# Mutating a Nanobody Against Inorganic Diphosphatase

The target is an inorganic diphosphatase from Myxococcota.

Target sequence: MDRRVEVVVEVPRFSPVKRGPSGAVEFISPLPAPFNYGSIPGTLAEDGEPRDVLLLGPRLPRGARGSGLVLGVVRFLDAGVPDPKVIAGERLGAFDRAQLEAFFHVYALAKRLAGRRPTRYEGFVAARDFAHIDALRL

Starting nanobody sequence, the first current lead: EVQLVESGGGLVQPGGSLRLSCTASGMTFSIKAMGWYRQAPGNQRELAATIFNSGSTIYADSVKGRFTISRDKNTVYLQMNSLKPEDTAVYYCHLMEKLSPFWSLHYWGQGTQVTVSS

Predicted starting complex, target first:
Amino acid sequence: MDRRVEVVVEVPRFSPVKRGPSGAVEFISPLPAPFNYGSIPGTLAEDGEPRDVLLLGPRLPRGARGSGLVLGVVRFLDAGVPDPKVIAGERLGAFDRAQLEAFFHVYALAKRLAGRRPTRYEGFVAARDFAHIDALRL
Amino acid sequence: EVQLVESGGGLVQPGGSLRLSCTASGMTFSIKAMGWYRQAPGNQRELAATIFNSGSTIYADSVKGRFTISRDKNTVYLQMNSLKPEDTAVYYCHLMEKLSPFWSLHYWGQGTQVTVSS
């Protein structure tokens, strides 16, 4: 099942800076990500906010609207709490897959070193193989 | 430093009720979520219930309709009704602060034992 989603970019690819609604710096990430981070407008995640998504491809500026196909879900365990991440883009090539996996492995290691355990990357599940894809409310 | 103080556990017969509470203090950032996880011997810690700042809630399928989570400021409650032996576990209070998309802070209480036995 191929689903294309619109993404409002909140944190551009490789940007360490997160800004709040007013534009003020809200946080400086110690690990810039090799993808754009944003949300899918019009969706409602379990926390009452739009569904978060990681958008592969070229860097987009904060506030830009990008799009991509839902490619799958990164399975991630964060201090004992499952934290799945939706991945969107045009395709997940071997290089993109390697960057994604490397990022999440380093991210998990950093959290374990900070005493946040158990924390680990648990793999990527492609959209056609994800049994609960409709739970993403896309 | 964040501290979570739990209370309300104990021993009950099947069909009984317990109310857990947990009060948080020492937060540096705004609380994003509070909740309860449980761990039976030999099992992984698993979600029982979470309540978000928005008021949205999540329940494990095994407790839906029997457990109710609620929050008042920095205190979270778990009302557990129609308890079953399968609910026997250590229940851990959980608090999440979120600093960035990839840097969440999770805090755990010391746990309170809930035992349901006939």

Every structure and binding outcome here is computed, with the binding labels resting on interface scores from predicted structures, and nothing was measured. Residues are numbered sequentially along each chain.

## K32->N + S104->G + Y107->Q

This design was computed to be far less favorable than the starting nanobody, which remained the current lead. In the lead, the binder's K32, in CDR1, packed on target D47 and formed salt bridges with target D47 and E49. In CDR3, S104 made a backbone hydrogen bond to target K111, and the binder's Y107 only grazed target R116. The variant had no reliably predicted interface, so its new contacts are unknown. N32 is neutral and could not have kept the salt bridges, which may have contributed, but the three mutations were not separated.

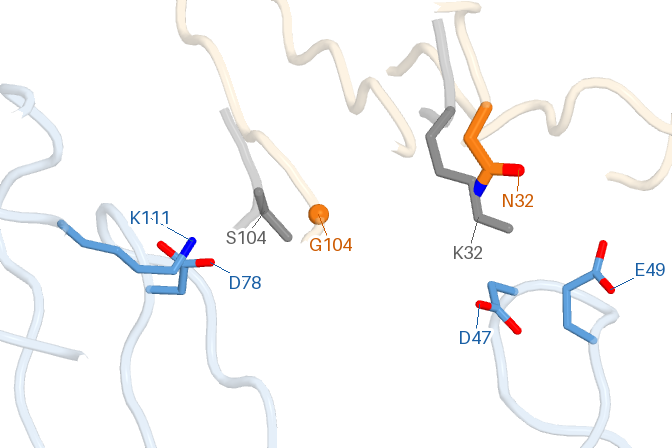
Close-up of K32->N and S104->G near target residues D47, E49, D78 and K111, with the old side chains gray, the new ones orange and the target's residues blue. The close-ups each come from a single predicted structure, whose polar contacts are dashed; the text follows the consensus of the predictions, so the two can differ.

## S56->F + S100->R

Predicted binding was reduced, and the current lead stayed in place. S56, in CDR2, had packed on target D47, while S100, in CDR3, had packed on target F27. Both are small side chains, and both mutations brought in much larger ones, with a positive charge at position 100. That added bulk may have been hard to accommodate. No dependable pose was predicted, so neither mutation can be singled out.

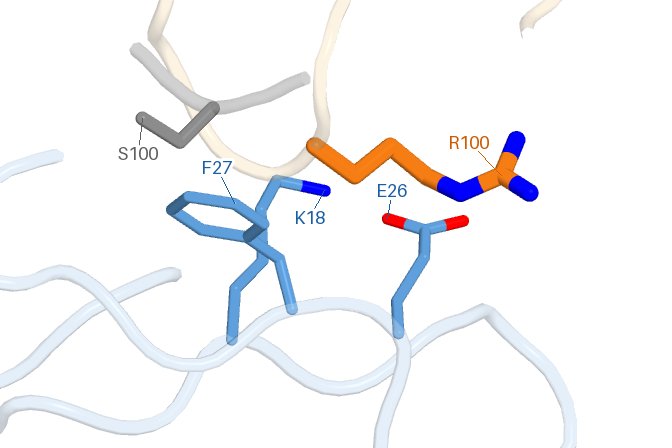
Close-up of S100->R, with the variant laid onto the earlier design's pose, near target residues K18, E26 and F27.

## K32->E + F102->L

By the model, this design was less likely to bind than the current lead, which was kept. K32 had paired with target D47 and E49, both acidic. E32 reversed the charge, so repulsion there is a likely contributor. In CDR3, the lead's F102 had packed on target F35, Y37, L54, F103 and Y107, and its backbone had hydrogen-bonded to target Y107. Leucine is also hydrophobic, but smaller. With no trustworthy pose, the effect of F102->L alone stayed open.

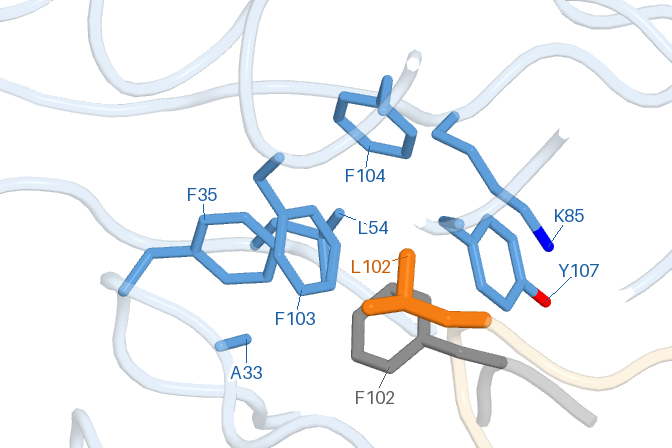
Close-up of F102->L near target residues A33, F35, L54, K85, F103, F104 and Y107.

## L99->T + L105->N + Y107->L

Computed binding went down, so the current lead was unchanged. All three positions lie in CDR3. L99 had packed on target F27, whereas L105 and the binder's Y107 had made only marginal contact with target R116. Threonine is more polar than leucine, so it may have suited the aromatic F27 less well. The variant's interface was not confidently modelled, and the mutations were not tested apart.

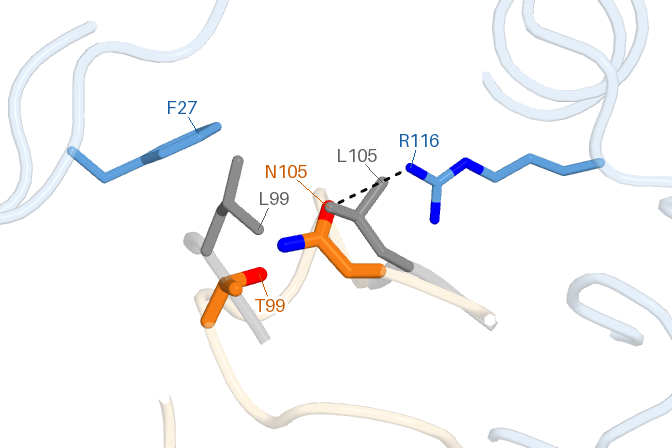
Close-up of L99->T and L105->N near target residues F27 and R116.

## H94->N

Predicted binding was essentially unchanged, and the mutation was not carried forward. H94, in CDR3, had lightly touched target V81, and N94 made no steady contact. The predicted pose also shifted. Binder F29 now packed on target E26, binder K32 formed a salt bridge with target D83 instead of D47, and binder Y37 hydrogen-bonded to the backbone of target A79. In exchange, F52 lost its packing on target D47, and S54 lost its hydrogen bond to that residue's backbone. These gains and losses may have roughly offset one another.

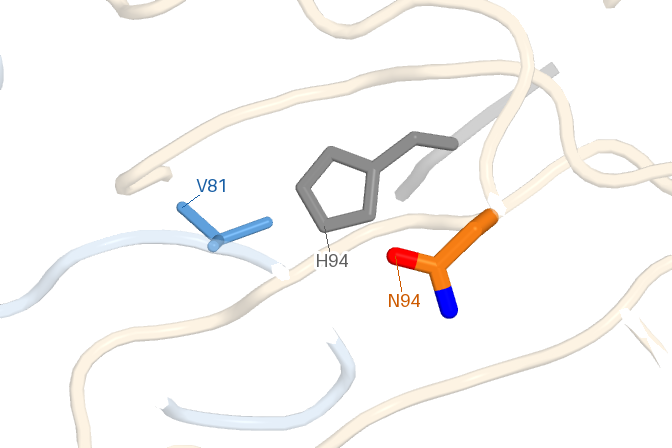
Close-up of H94->N near target residue V81.

## F52->L + S56->E + S104->D

This combination was computed to be unfavorable relative to the current lead, which stayed. In CDR2, F52 had packed on target E46 and D47, and S56 on target D47. E56 put a negative charge beside those acidic residues, so repulsion may have hurt. D104 had the opposite charge to target K111, yet the design as a whole still fared worse. The lead's contact at position 104 came from the backbone, not the serine side chain. No clear pose emerged to show which mutation mattered most.

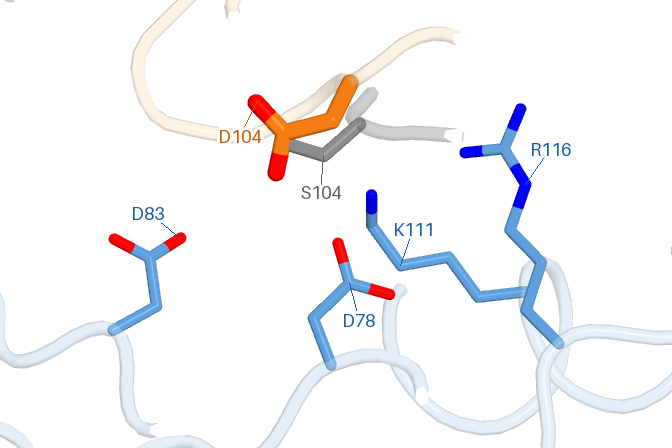
Close-up of S104->D near target residues D78, D83, K111 and R116.

## K32->N + W103->E

The model again gave weaker predicted binding, and the current lead was retained. N32 could not reproduce the salt bridges of K32 with target D47 and E49. In CDR3, W103 had packed on target F27, P30, Y107, A110 and K111, and its backbone had hydrogen-bonded to target Y107. Exchanging a broad aromatic side chain for a charged one probably suited that largely hydrophobic and aromatic surface poorly. The new contacts were not reliably predicted, and the two effects cannot be divided.

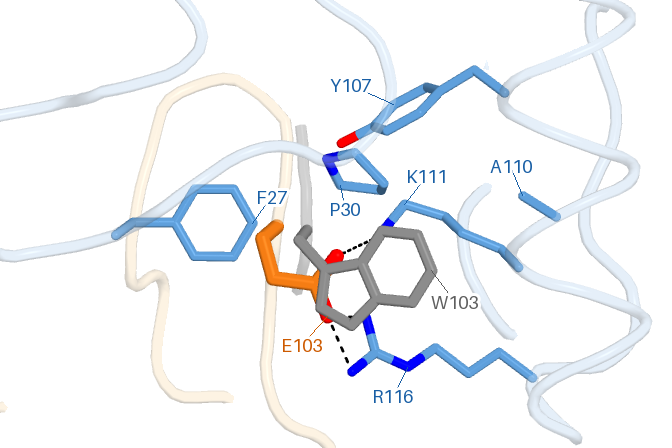
Close-up of W103->E near target residues F27, P30, Y107, A110, K111 and R116.

## K32->Y + L99->P + P101->F

This design was less likely to bind, by the model, and did not replace the current lead. Y32 gave up the positive charge that had faced target D47 and E49, and P99 replaced the leucine that had packed on target F27. P101 had packed on target V11, K18 and Y37, with a backbone hydrogen bond to target K85. Phenylalanine is bulkier than proline and may have crowded this site. Without a confident interface, that remains only one possible cause among three mutations.

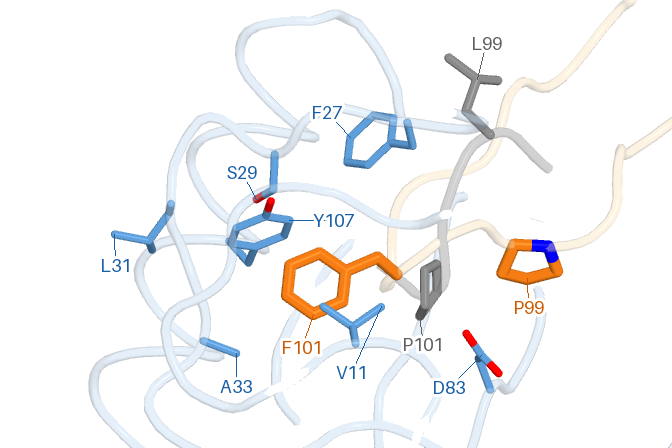
Close-up of L99->P and P101->F near target residues V11, F27, S29, L31, A33, D83 and Y107.

## K32->H + W103->Y

Predicted binding was improved, and this design became the current lead. H32 gave up the salt bridges but still packed on target D47 and hydrogen-bonded to it. Y103 kept packing on target F27 and Y107, added packing on S29, and hydrogen-bonded to S29 and to the backbone of L31. It lost contact with target P30, A110 and K111, along with the backbone hydrogen bond to Y107. Tyrosine may have helped by staying aromatic while adding a polar group. S100 also now packed on target K18. The two mutations were made together, so neither earns sole credit.

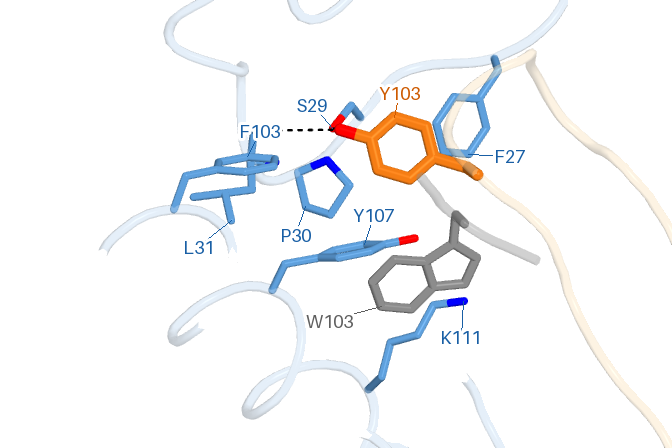
Close-up of W103->Y near target residues F27, S29, P30, L31, F103, Y107 and K111.

## S100->W + F102->V + S104->Y

Computed binding went down from the new lead, which was kept. This happened even though W100 packed on target E10, V11 and K18, where S100 had touched only K18. Y104 kept the backbone hydrogen bond to target K111, added a hydrogen bond to D52 and packed on D83. V102, however, no longer packed on target K85, F103 or F104. Valine's smaller hydrophobic side chain may have filled that area less well. The three effects remain mixed.

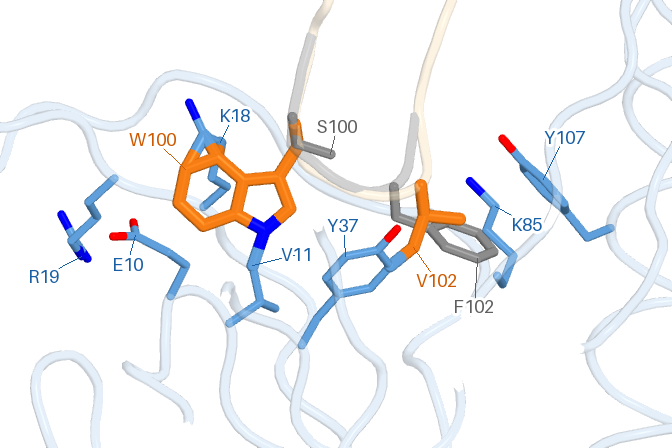
Close-up of S100->W and F102->V near target residues E10, V11, K18, R19, Y37, K85 and Y107.

## S56->L

This single mutation reduced predicted binding, and the current lead stayed. S56 had only lightly touched target E46, D47 and G48, whereas L56 packed on target L136 in a shifted pose. Binder Y37 gained packing on target V81, F52 on P84 and M96 on D83. H32 lost both its contacts with target D47, and F52 lost its packing on E46. The larger hydrophobic side chain may have favored the shift, at the expense of the contacts with D47 and E46.

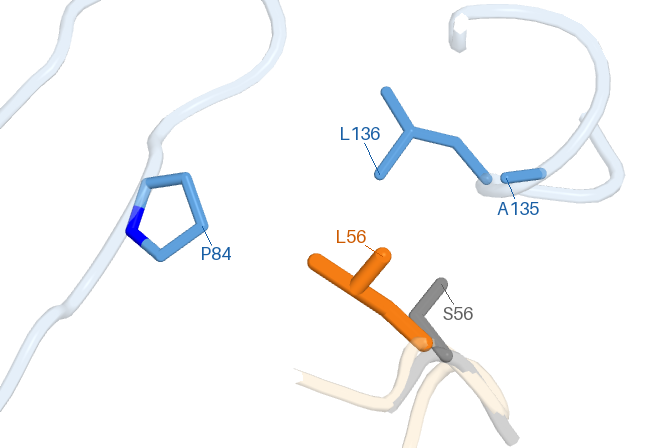
Close-up of S56->L, with the old binder laid onto the new pose, near target residues P84, A135 and L136.

## S54->T

Predicted binding held about level, so the current lead was not replaced. T54, in CDR2, kept the side-chain hydrogen bond to the backbone of target D47 and added packing on D47, G48 and E49. P101 lost its packing on target K18. Threonine is only slightly larger than serine and can still hydrogen-bond, which may be why so little changed.

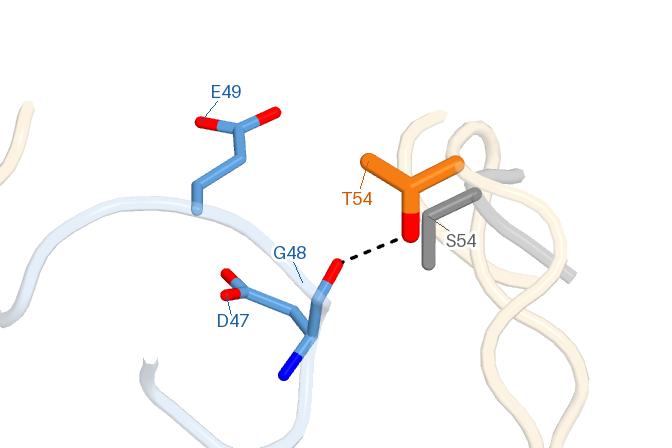
Close-up of S54->T near target residues D47, G48 and E49.

## H32->Y + P101->F

This pair was computed to be unfavorable, and the current lead remained. Y32 packed on target E46, D47, V81 and D83, and hydrogen-bonded to D83 and the backbone of P82. F101 packed on target Y37, D52, V53, L54 and K85, with a backbone hydrogen bond to K85. More contacts at both positions therefore did not bring better predicted binding. The pose had shifted, costing F52's packing on target D47, S54's hydrogen bond to the D47 backbone and I58's packing on E46. The added bulk may have disturbed those CDR2 contacts.

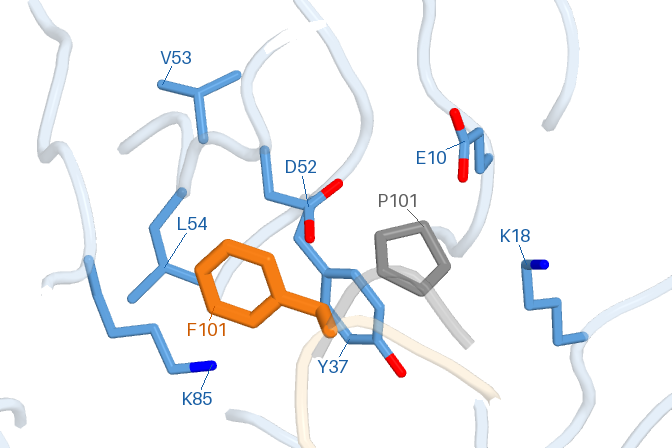
Close-up of P101->F near target residues E10, K18, Y37, D52, V53, L54 and K85.

## F29->Y + P101->S + H106->N

Computed binding went up, and this design became the current lead. Y29, in CDR1, only grazed target V25 and E26. S101 kept packing on target Y37 and gained a backbone hydrogen bond to it, but no longer packed on K18 or D52. N106 still packed on target V81 and kept its backbone hydrogen bond to R116, while its side chain hydrogen-bonded to the backbone of D78. Small, polar side chains may suit positions 101 and 106, though the gain belongs to the set.

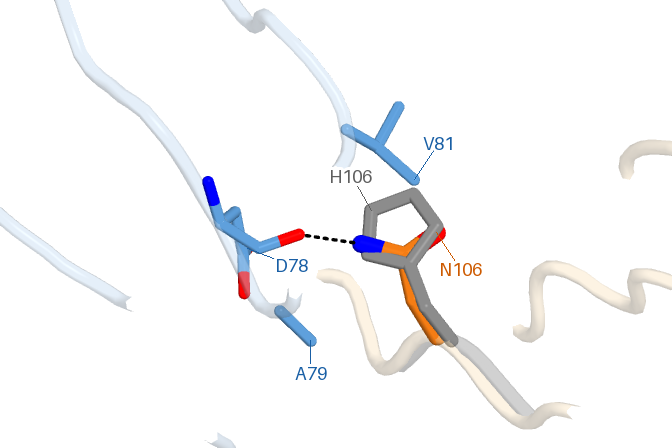
Close-up of H106->N near target residues D78, A79 and V81.

## F102->L

Predicted binding was improved again, and this design became the current lead. As the only mutation, F102->L can be credited with the gain on this background. L102 still packed on target F35, Y37, L54, F103 and F104, lost packing on K85 and Y107, and gained a backbone hydrogen bond to K85. A smaller hydrophobic side chain may simply fit better here. Nearby, K98 gained a salt bridge with target D47, and the backbones of L99 and S101 gained hydrogen bonds to K18 and E10. S101 lost its contacts with target Y37.

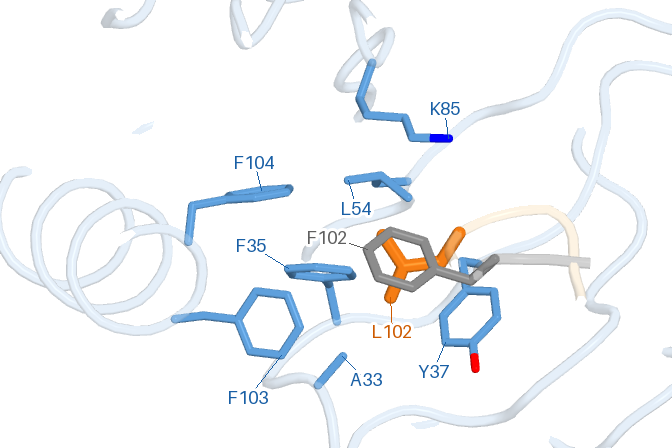
Close-up of F102->L near target residues A33, F35, Y37, L54, K85, F103 and F104.

## The final design

This last lead was the best overall, and its predicted binding was far better than the starting nanobody's. It carries F29->Y, K32->H, P101->S, F102->L, W103->Y and H106->N.

Final nanobody sequence: EVQLVESGGGLVQPGGSLRLSCTASGMTYSIHAMGWYRQAPGNQRELAATIFNSGSTIYADSVKGRFTISRDKNTVYLQMNSLKPEDTAVYYCHLMEKLSSLYSLNYWGQGTQVTVSS

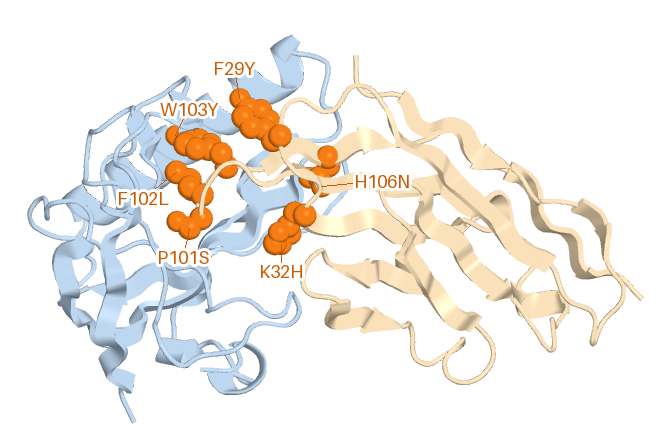
The whole final complex, with the target pale blue, the binder pale orange and the side chains that differ from the start shown as orange spheres.

## What this target wants from a binder

The predictions favor a CDR3 that carries most of the interface. Position 102 needs a hydrophobic side chain for target F35, Y37, L54, F103 and F104. Leucine was better than phenylalanine when tested alone, while valine lost in a combination. Position 103 appears to want an aromatic side chain that can also hydrogen-bond near target S29 and L31. Tyrosine was in an improved pair, and glutamate in a weaker one.

Small, polar side chains look suitable at 101 and 106, although serine and asparagine were tested together. Phenylalanine at 101 lost in both of its combinations. Leucine at 99 is worth keeping against target F27, since threonine and proline appeared only in weaker designs. K98 is worth keeping too, as it faces target D47 and D52, though it was never varied.

Around acidic E46, D47 and E49, the predictions favor histidine at 32, F52, and serine or threonine at 54. Glutamate at 32 or 56 is best avoided there, though neither was tested alone. Position 56 is best left as serine, since leucine alone reduced predicted binding. Above all, extra contacts are not a goal in themselves: larger side chains sometimes gained them while the design's predicted binding fell.